Changing a nanobody against ClpS, one residue at a time

The target was the ATP-dependent Clp protease adapter protein ClpS from Corynebacterium efficiens.

Target sequence: MCSSPSAPTAEPDVEMDVHTVSSENLPWLCIVWDDPVNLMSYVTYVFQTVLGYSRKRANELMMQVHTEGKAVVSSGEKDKVEGDVKKLHVAGLWATMQQAG

Starting nanobody, numbered sequentially along the chain: EVQLVESGGGLVQAGGSLRLFCAASGFTSSNDPNSWLRQAPGKRREWVALIVDGRIIHYADSVKDRFTISRDNAKNTVSLQMNSLKPEDTAIYFCARQRVTRDSTVGGGFDYWGQGTQVTVSS

In silico complex, binder last:
Amino acid sequence: MCSSPSAPTAEPDVEMDVHTVSSENLPWLCIVWDDPVNLMSYVTYVFQTVLGYSRKRANELMMQVHTEGKAVVSSGEKDKVEGDVKKLHVAGLWATMQQAG
Amino acid sequence: EVQLVESGGGLVQAGGSLRLFCAASGFTSSNDPNSWLRQAPGKRREWVALIVDGRIIHYADSVKDRFTISRDNAKNTVSLQMNSLKPEDTAIYFCARQRVTRDSTVGGGFDYWGQGTQVTVSS
């Protein structure tokens, strides 16, 4: 939440910007970034053991990290994705999260 | 640089179906989210569906089980199959895309938008 929790004297107008999307129900994304320290086989292993992917899917995600520099490896509600990021950090991977939208 | 063009809108009776298409030109990444949003007259633009990498798919509750998002990587297109349409689905439907960036920890909005395609569901 990047905005200040309160305005001093005025209530906000409920009219939203015409081009602004209501984002509160949009899912969060967990992103793993390429990191030259970690072997490709280790990354595949982490995706299997930490995120529960099959070897095939874990390898596909690892290849996206390797070839594209990043992969979205999980998604969902904020608390779930925060947990996934924490687990990936414990495993030594470079992970971040971003809300879709 | 990235351009999105929606098509497939039109008039349909309640209970009917339409398929929308979003063609993208310019740079594409399978890891950048592709979304459909819609805006009904006098209402806020609302998110409808999202796809990342053809495998991560989410729907708004109001369209779950009726709409299906899919991606054709060969044609660089995203489509939205809309079934069991209701008058409440009447809106301009927009295709939107968001870049995934290293430093974003809060939703950054959609970076690219199409012009929209009108869907009208008669009762």

All structures and binding effects described here were computed, and none was measured in an experiment.

The first design changed I to M at position 56, in the nanobody's CDR2, and was strongly favored by the calculation. Isoleucine had touched only target V72, whereas methionine lay along V72, V73 and S74 of the same strand. Its longer, unbranched chain probably followed that surface better. Elsewhere, binder L50 met target P27, and binder N31 traded hydrogen bonds to target E68 and K70 for contact with V72. This became the incumbent, the best design so far and the basis for further changes.

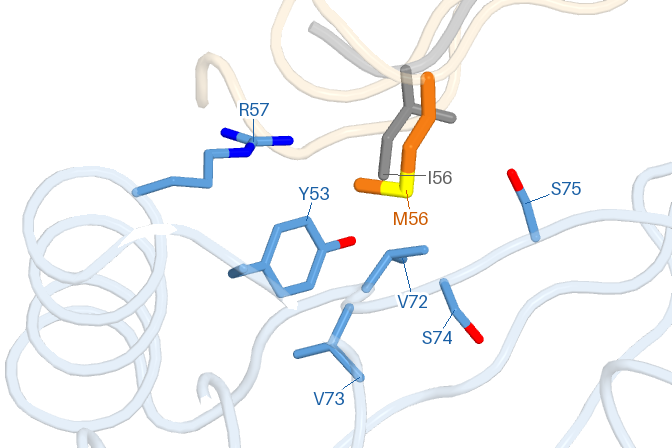
I to M at position 56, with the old side chain in gray, the new one in orange and target residues, including V72, V73 and S74, in blue. Each close-up shows one of several predicted models, with close polar atoms joined by dashes; only those that persist from model to model count as bonds in the text.

Changing V to H at position 106, in CDR3, left the prediction about level. Neither side chain made lasting contact with the target, which likely explained the indifference. The incumbent stayed.

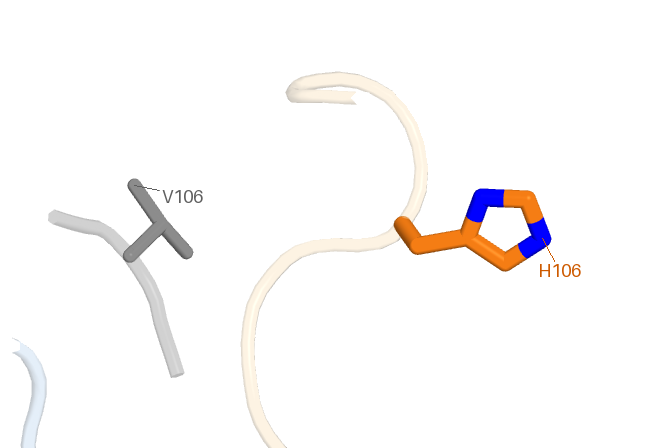
V to H at position 106, with the old binder laid onto the new pose and no target residue close enough to draw.

With M to W at position 56, the modelled interface deteriorated sharply. Tryptophan still covered target V72 through S74, and even added contact with Y53 and a hydrogen bond to the V72 backbone. But the pose shifted, binder N31 rearranged, and binder S29 lost its hydrogen bond to target E68. The bulky ring apparently fitted only at a cost to the surrounding interface, and methionine was retained.

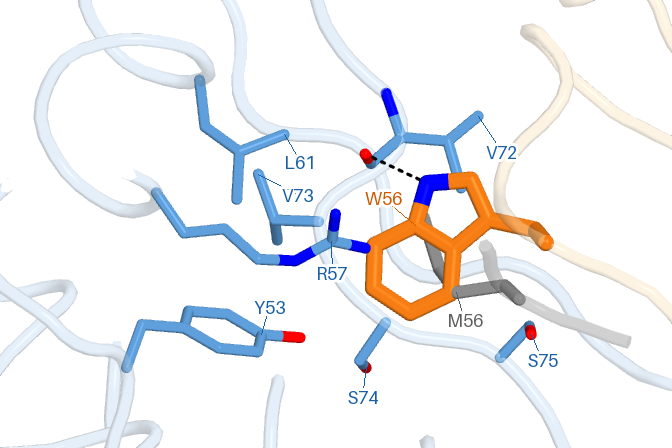
M to W at position 56, beside target Y53, V72, V73 and S74.

The design with D to G at position 53, in CDR2, came out behind and was dropped. Aspartate had formed a salt bridge with target R57 and a hydrogen bond with Q64, both helical residues. Glycine offered only a backbone hydrogen bond to R57, probably a poor substitute for the charge pair.

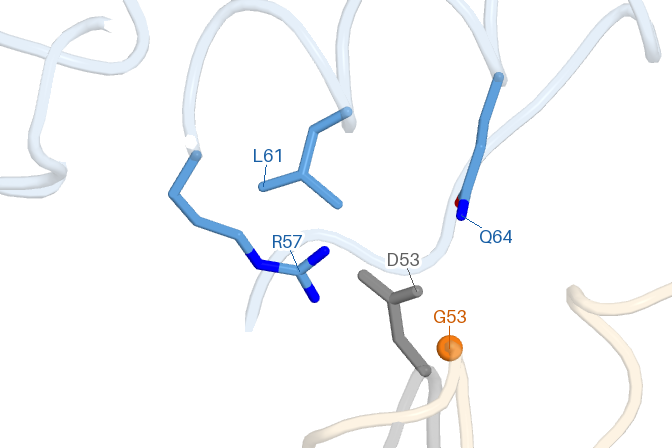
D to G at position 53, with target R57, L61 and Q64.

Changing F to Y at position 110, in CDR3, made no appreciable difference to the calculation. Both rings rested against target V21 and G101. Tyrosine added a hydrogen bond to the backbone of target A100, with no evident benefit, so phenylalanine remained.

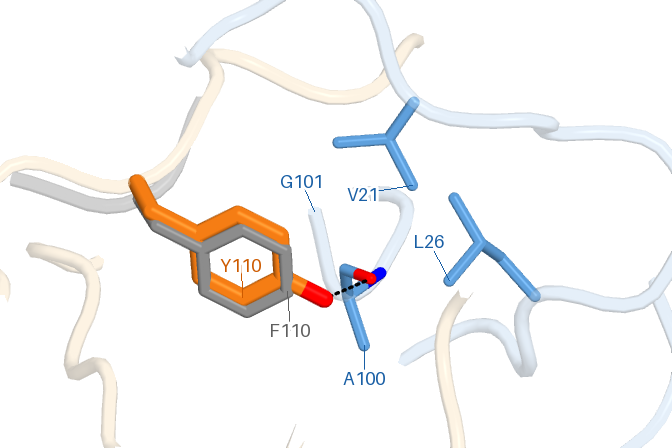
F to Y at position 110, near target V21, A100 and G101.

A change of V to I at position 100, also in CDR3, was expected to help and joined M56 in the new incumbent. Both residues sat against target I31, W33 and K70, so the contacts alone did not explain the gain. The extra carbon may have filled this largely hydrophobic patch more snugly.

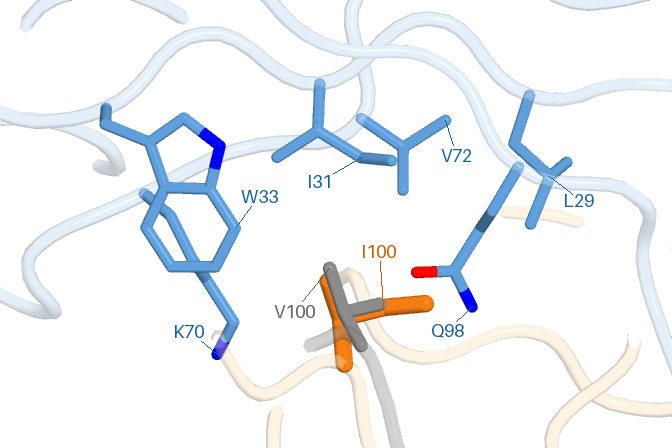
V to I at position 100, with target I31, W33 and K70.

Next door, T to Y at position 101 came out about even and was not kept. Threonine had only grazed target W33 and Q98. Tyrosine made a hydrogen bond to target Q98, but through its own backbone, suggesting that the ring had little to contribute.

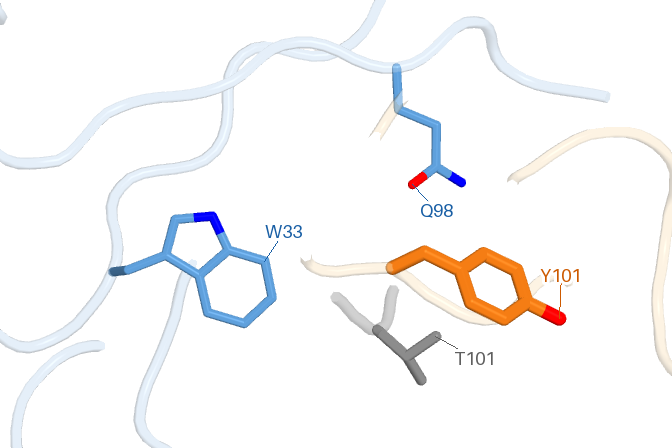
T to Y at position 101, beside target W33 and Q98.

Changing M to V at position 56 was strongly disfavored. Methionine's contact along target V72 through S74 dwindled to a light brush with V72 and S75, and binder S29 lost its hydrogen bond to target E68. Valine seemed too short to cover the strand, and the incumbent stood.

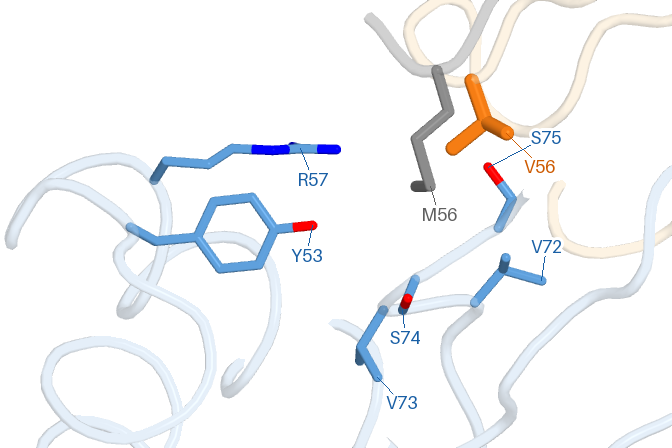
M to V at position 56, with target V72 through S75.

In CDR1, N to S at position 31 was neutral in the prediction. Asparagine had contacted target Q64, A71 and V72, with a hydrogen bond to the V72 backbone. Serine instead bonded to Q64, E68 and the K70 backbone, while binder S30 gained hydrogen bonds to target E68. One polar network seemed as good as the other, and asparagine stayed.

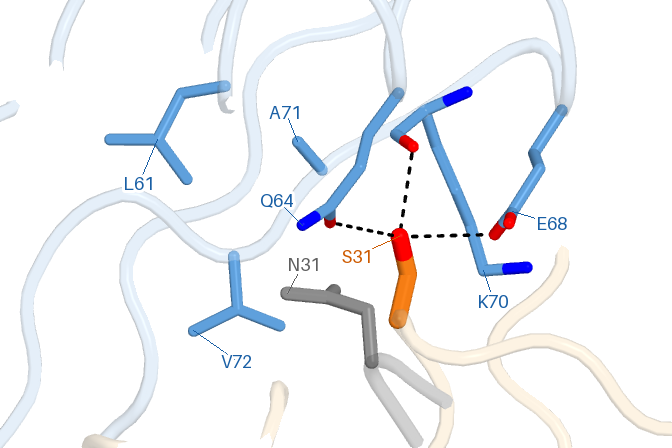
N to S at position 31, among target Q64, E68, K70, A71 and V72.

The change of F to Y at position 110, now made alongside binder I100, roughly tied with the incumbent. Here phenylalanine touched only target G101, while tyrosine also reached V21 and bonded to the A100 backbone. The cost of taking the hydroxyl out of water may have offset that bond. The change was set aside.

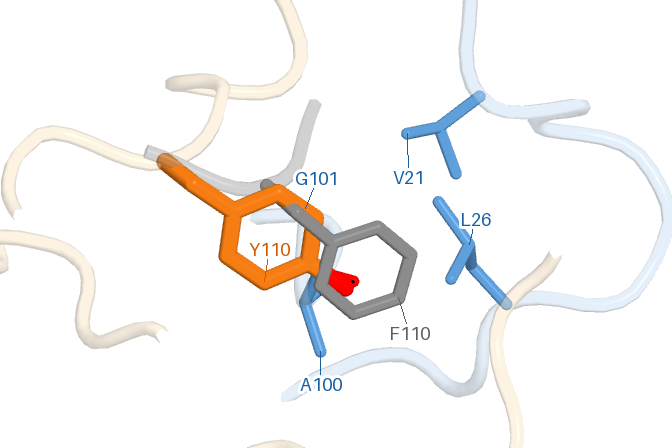
F to Y at position 110, with target V21, L26, A100 and G101.

Changing H to L at position 58, in CDR2, was expected to hurt considerably. Leucine preserved contact with target P27 and S75 but could not supply histidine's hydrogen bond to S75. Binder N31 also lost its hold on target A71 and V72. Hydrophobic contact alone appeared insufficient here, so histidine was kept.

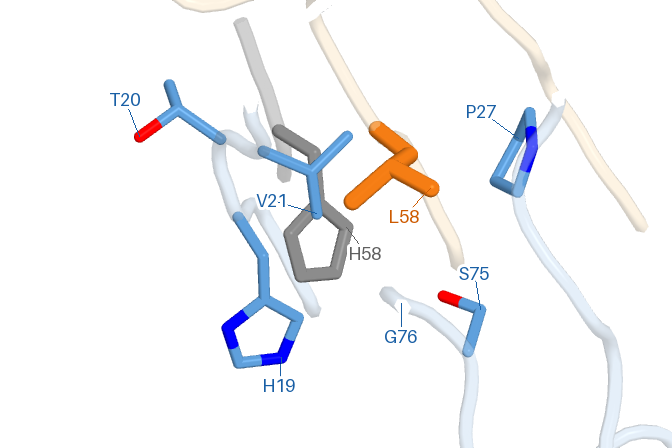
H to L at position 58, near target P27 and S75.

The design with G to T at position 108, in CDR3, came out about level and was not adopted. Glycine had shared a backbone hydrogen bond with G101, the target's last residue, while threonine had no persistent contact. That bond at the chain's end apparently counted for little.

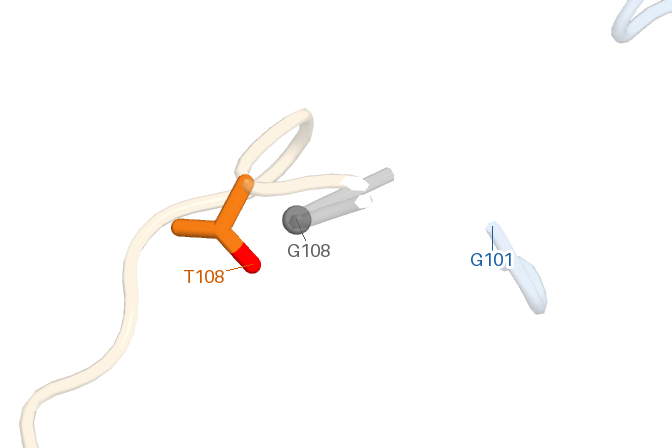
G to T at position 108, with target G101.

Changing M to I at position 56 put the design far behind in the prediction. Restoring the starting residue shrank the contact to target V72 alone, separated binder L50 from target P27 and reversed the earlier rearrangement of binder N31. Methionine's advantage therefore held with isoleucine at position 100, and it stayed.

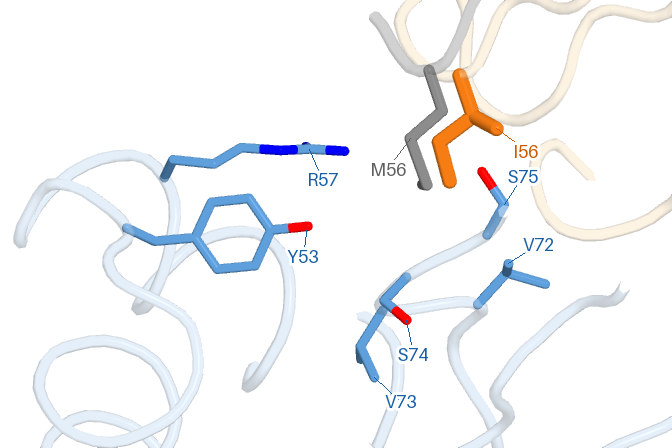
M to I at position 56, beside target V72, V73 and S74.

With I to S at position 100, the modelled interface deteriorated, and the incumbent was retained. Serine still touched target I31, W33 and K70, but a small polar group probably covered their nonpolar surfaces poorly. That reading also fitted isoleucine's advantage over valine.

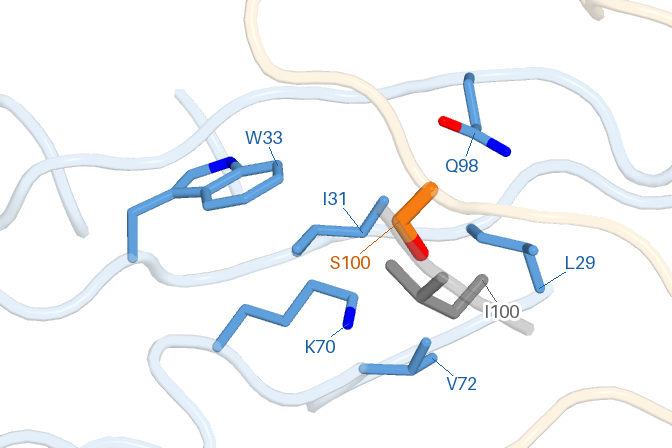
I to S at position 100, among target I31, W33 and K70.

Changing R to Y at position 102, in CDR3, was neither favored nor disfavored. Both side chains lay against target W33 and W94, plausibly because either flat group can pair with tryptophan. Tyrosine also reached target T96, while binder R55 lost its salt bridge to target E60. Arginine remained at position 102.

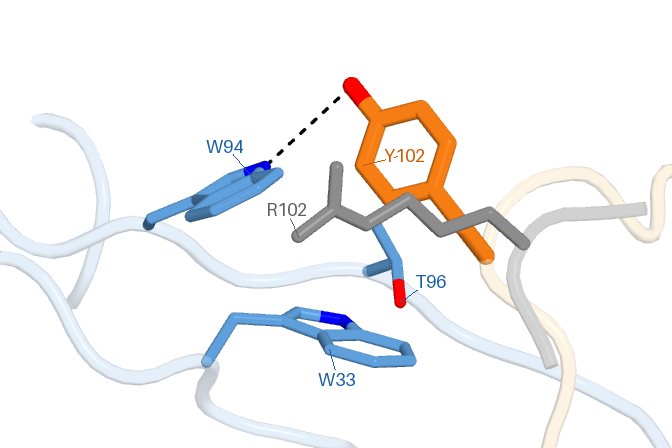
R to Y at position 102, with the old binder laid onto the new pose beside target W33, W94 and T96.

The design with R to D at position 55, in CDR2, came out ahead. Arginine had formed a salt bridge with target E60, but it also held a positive charge close to target R57. Aspartate paired with R57 instead, and turning repulsion into attraction likely outweighed the lost bridge. Binder D53 also settled against R57, and binder I100 reached target V72. This became the incumbent, carrying D55, M56 and I100.

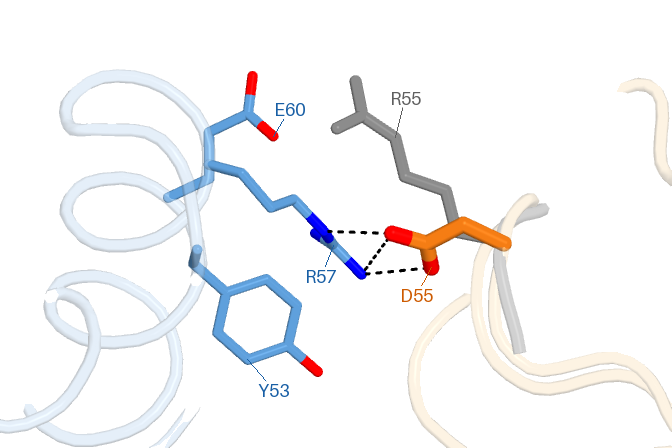
R to D at position 55, with target Y53, R57 and E60.

Changing V to Y at position 52, in the same loop, was disfavored and discarded. Valine had simply touched target V72. Tyrosine added contact with A71 and hydrogen bonds to Q64 and the V72 backbone, but the pose moved and binder N31 lost its interactions at those same sites. The larger residue seemed to displace a neighbor already doing that job.

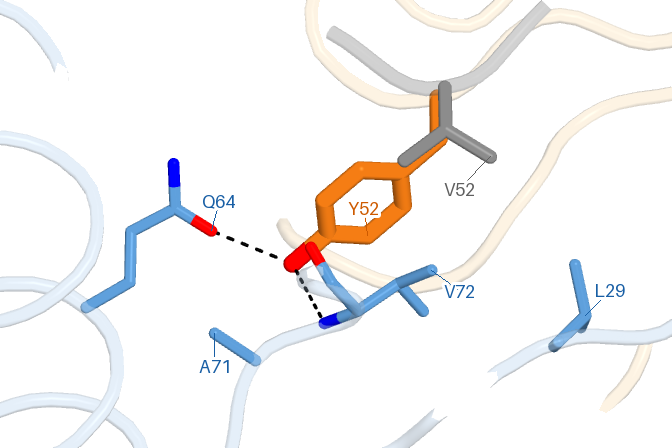
V to Y at position 52, near target Q64, A71 and V72.

In CDR3, S to G at position 104 left the modelled interface about as good as before. Serine had only skimmed target M97 and Q98, and glycine just brushed the latter, so there was probably little to lose. The incumbent was unchanged.

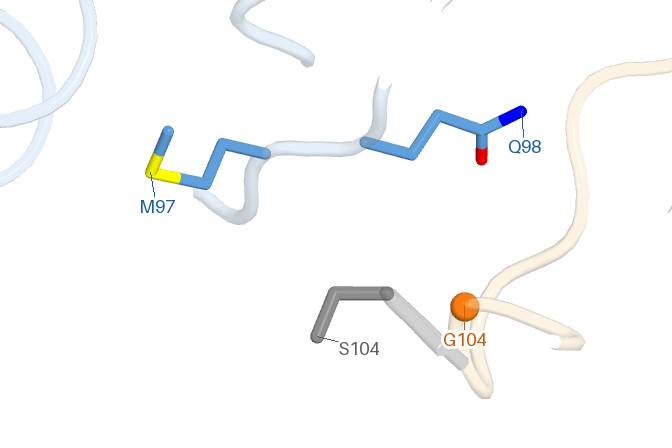
S to G at position 104, with target M97 and Q98.

Changing S to V at position 104 came out roughly even. Serine's faint contacts gave way to no stable contact at all, although binder L50 picked up target A100. The position appeared peripheral, and serine stayed.

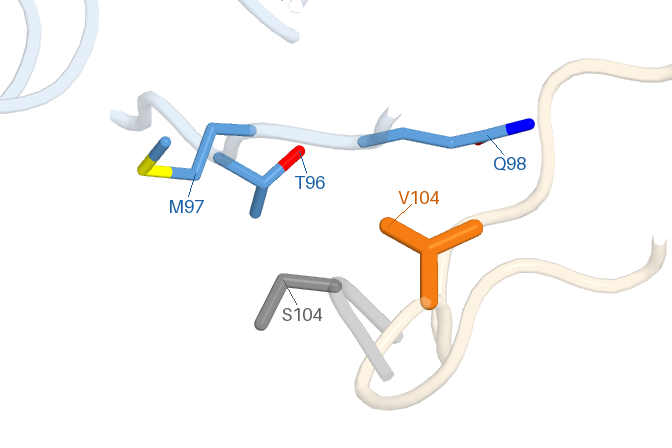
S to V at position 104, with the old binder laid onto the new pose near target T96, M97 and Q98.

The best design overall combined I to M at position 56, V to I at position 100 and R to D at position 55. It came out far ahead of the starting nanobody in the prediction, with a confidently modelled interface.

Final sequence: EVQLVESGGGLVQAGGSLRLFCAASGFTSSNDPNSWLRQAPGKRREWVALIVDGDMIHYADSVKDRFTISRDNAKNTVSLQMNSLKPEDTAIYFCARQRITRDSTVGGGFDYWGQGTQVTVSS

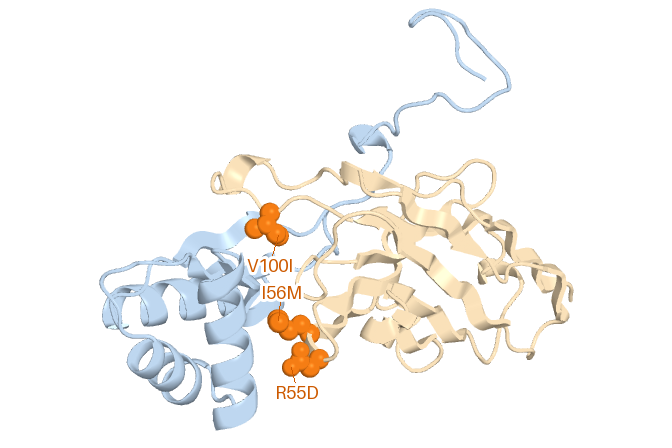
The final complex, with the target in pale blue, the binder in pale orange and the side chains that differ from the start as orange spheres.

Against ClpS, the predictions favored an interface carried by CDR2 and by position 100 of CDR3. Position 56 did best with a long, flexible, hydrophobic methionine along target V72 through S74. Histidine, able to hydrogen bond with target S75, was preferred at position 58, and aspartates at positions 53 and 55 suited target R57. At position 100, the largest hydrophobic residue tried, isoleucine, best matched target I31, W33 and K70. The changes tried at positions 31, 101, 102, 104, 106, 108 and 110 mattered little.

The predictions argued against shorter branched residues at position 56, leucine at 58, glycine at 53, serine at 100 and a positive charge at 55 beside target R57. They also disfavored large aromatic rings at positions 52 and 56, where extra contacts came with a shifted pose and weaker expected binding.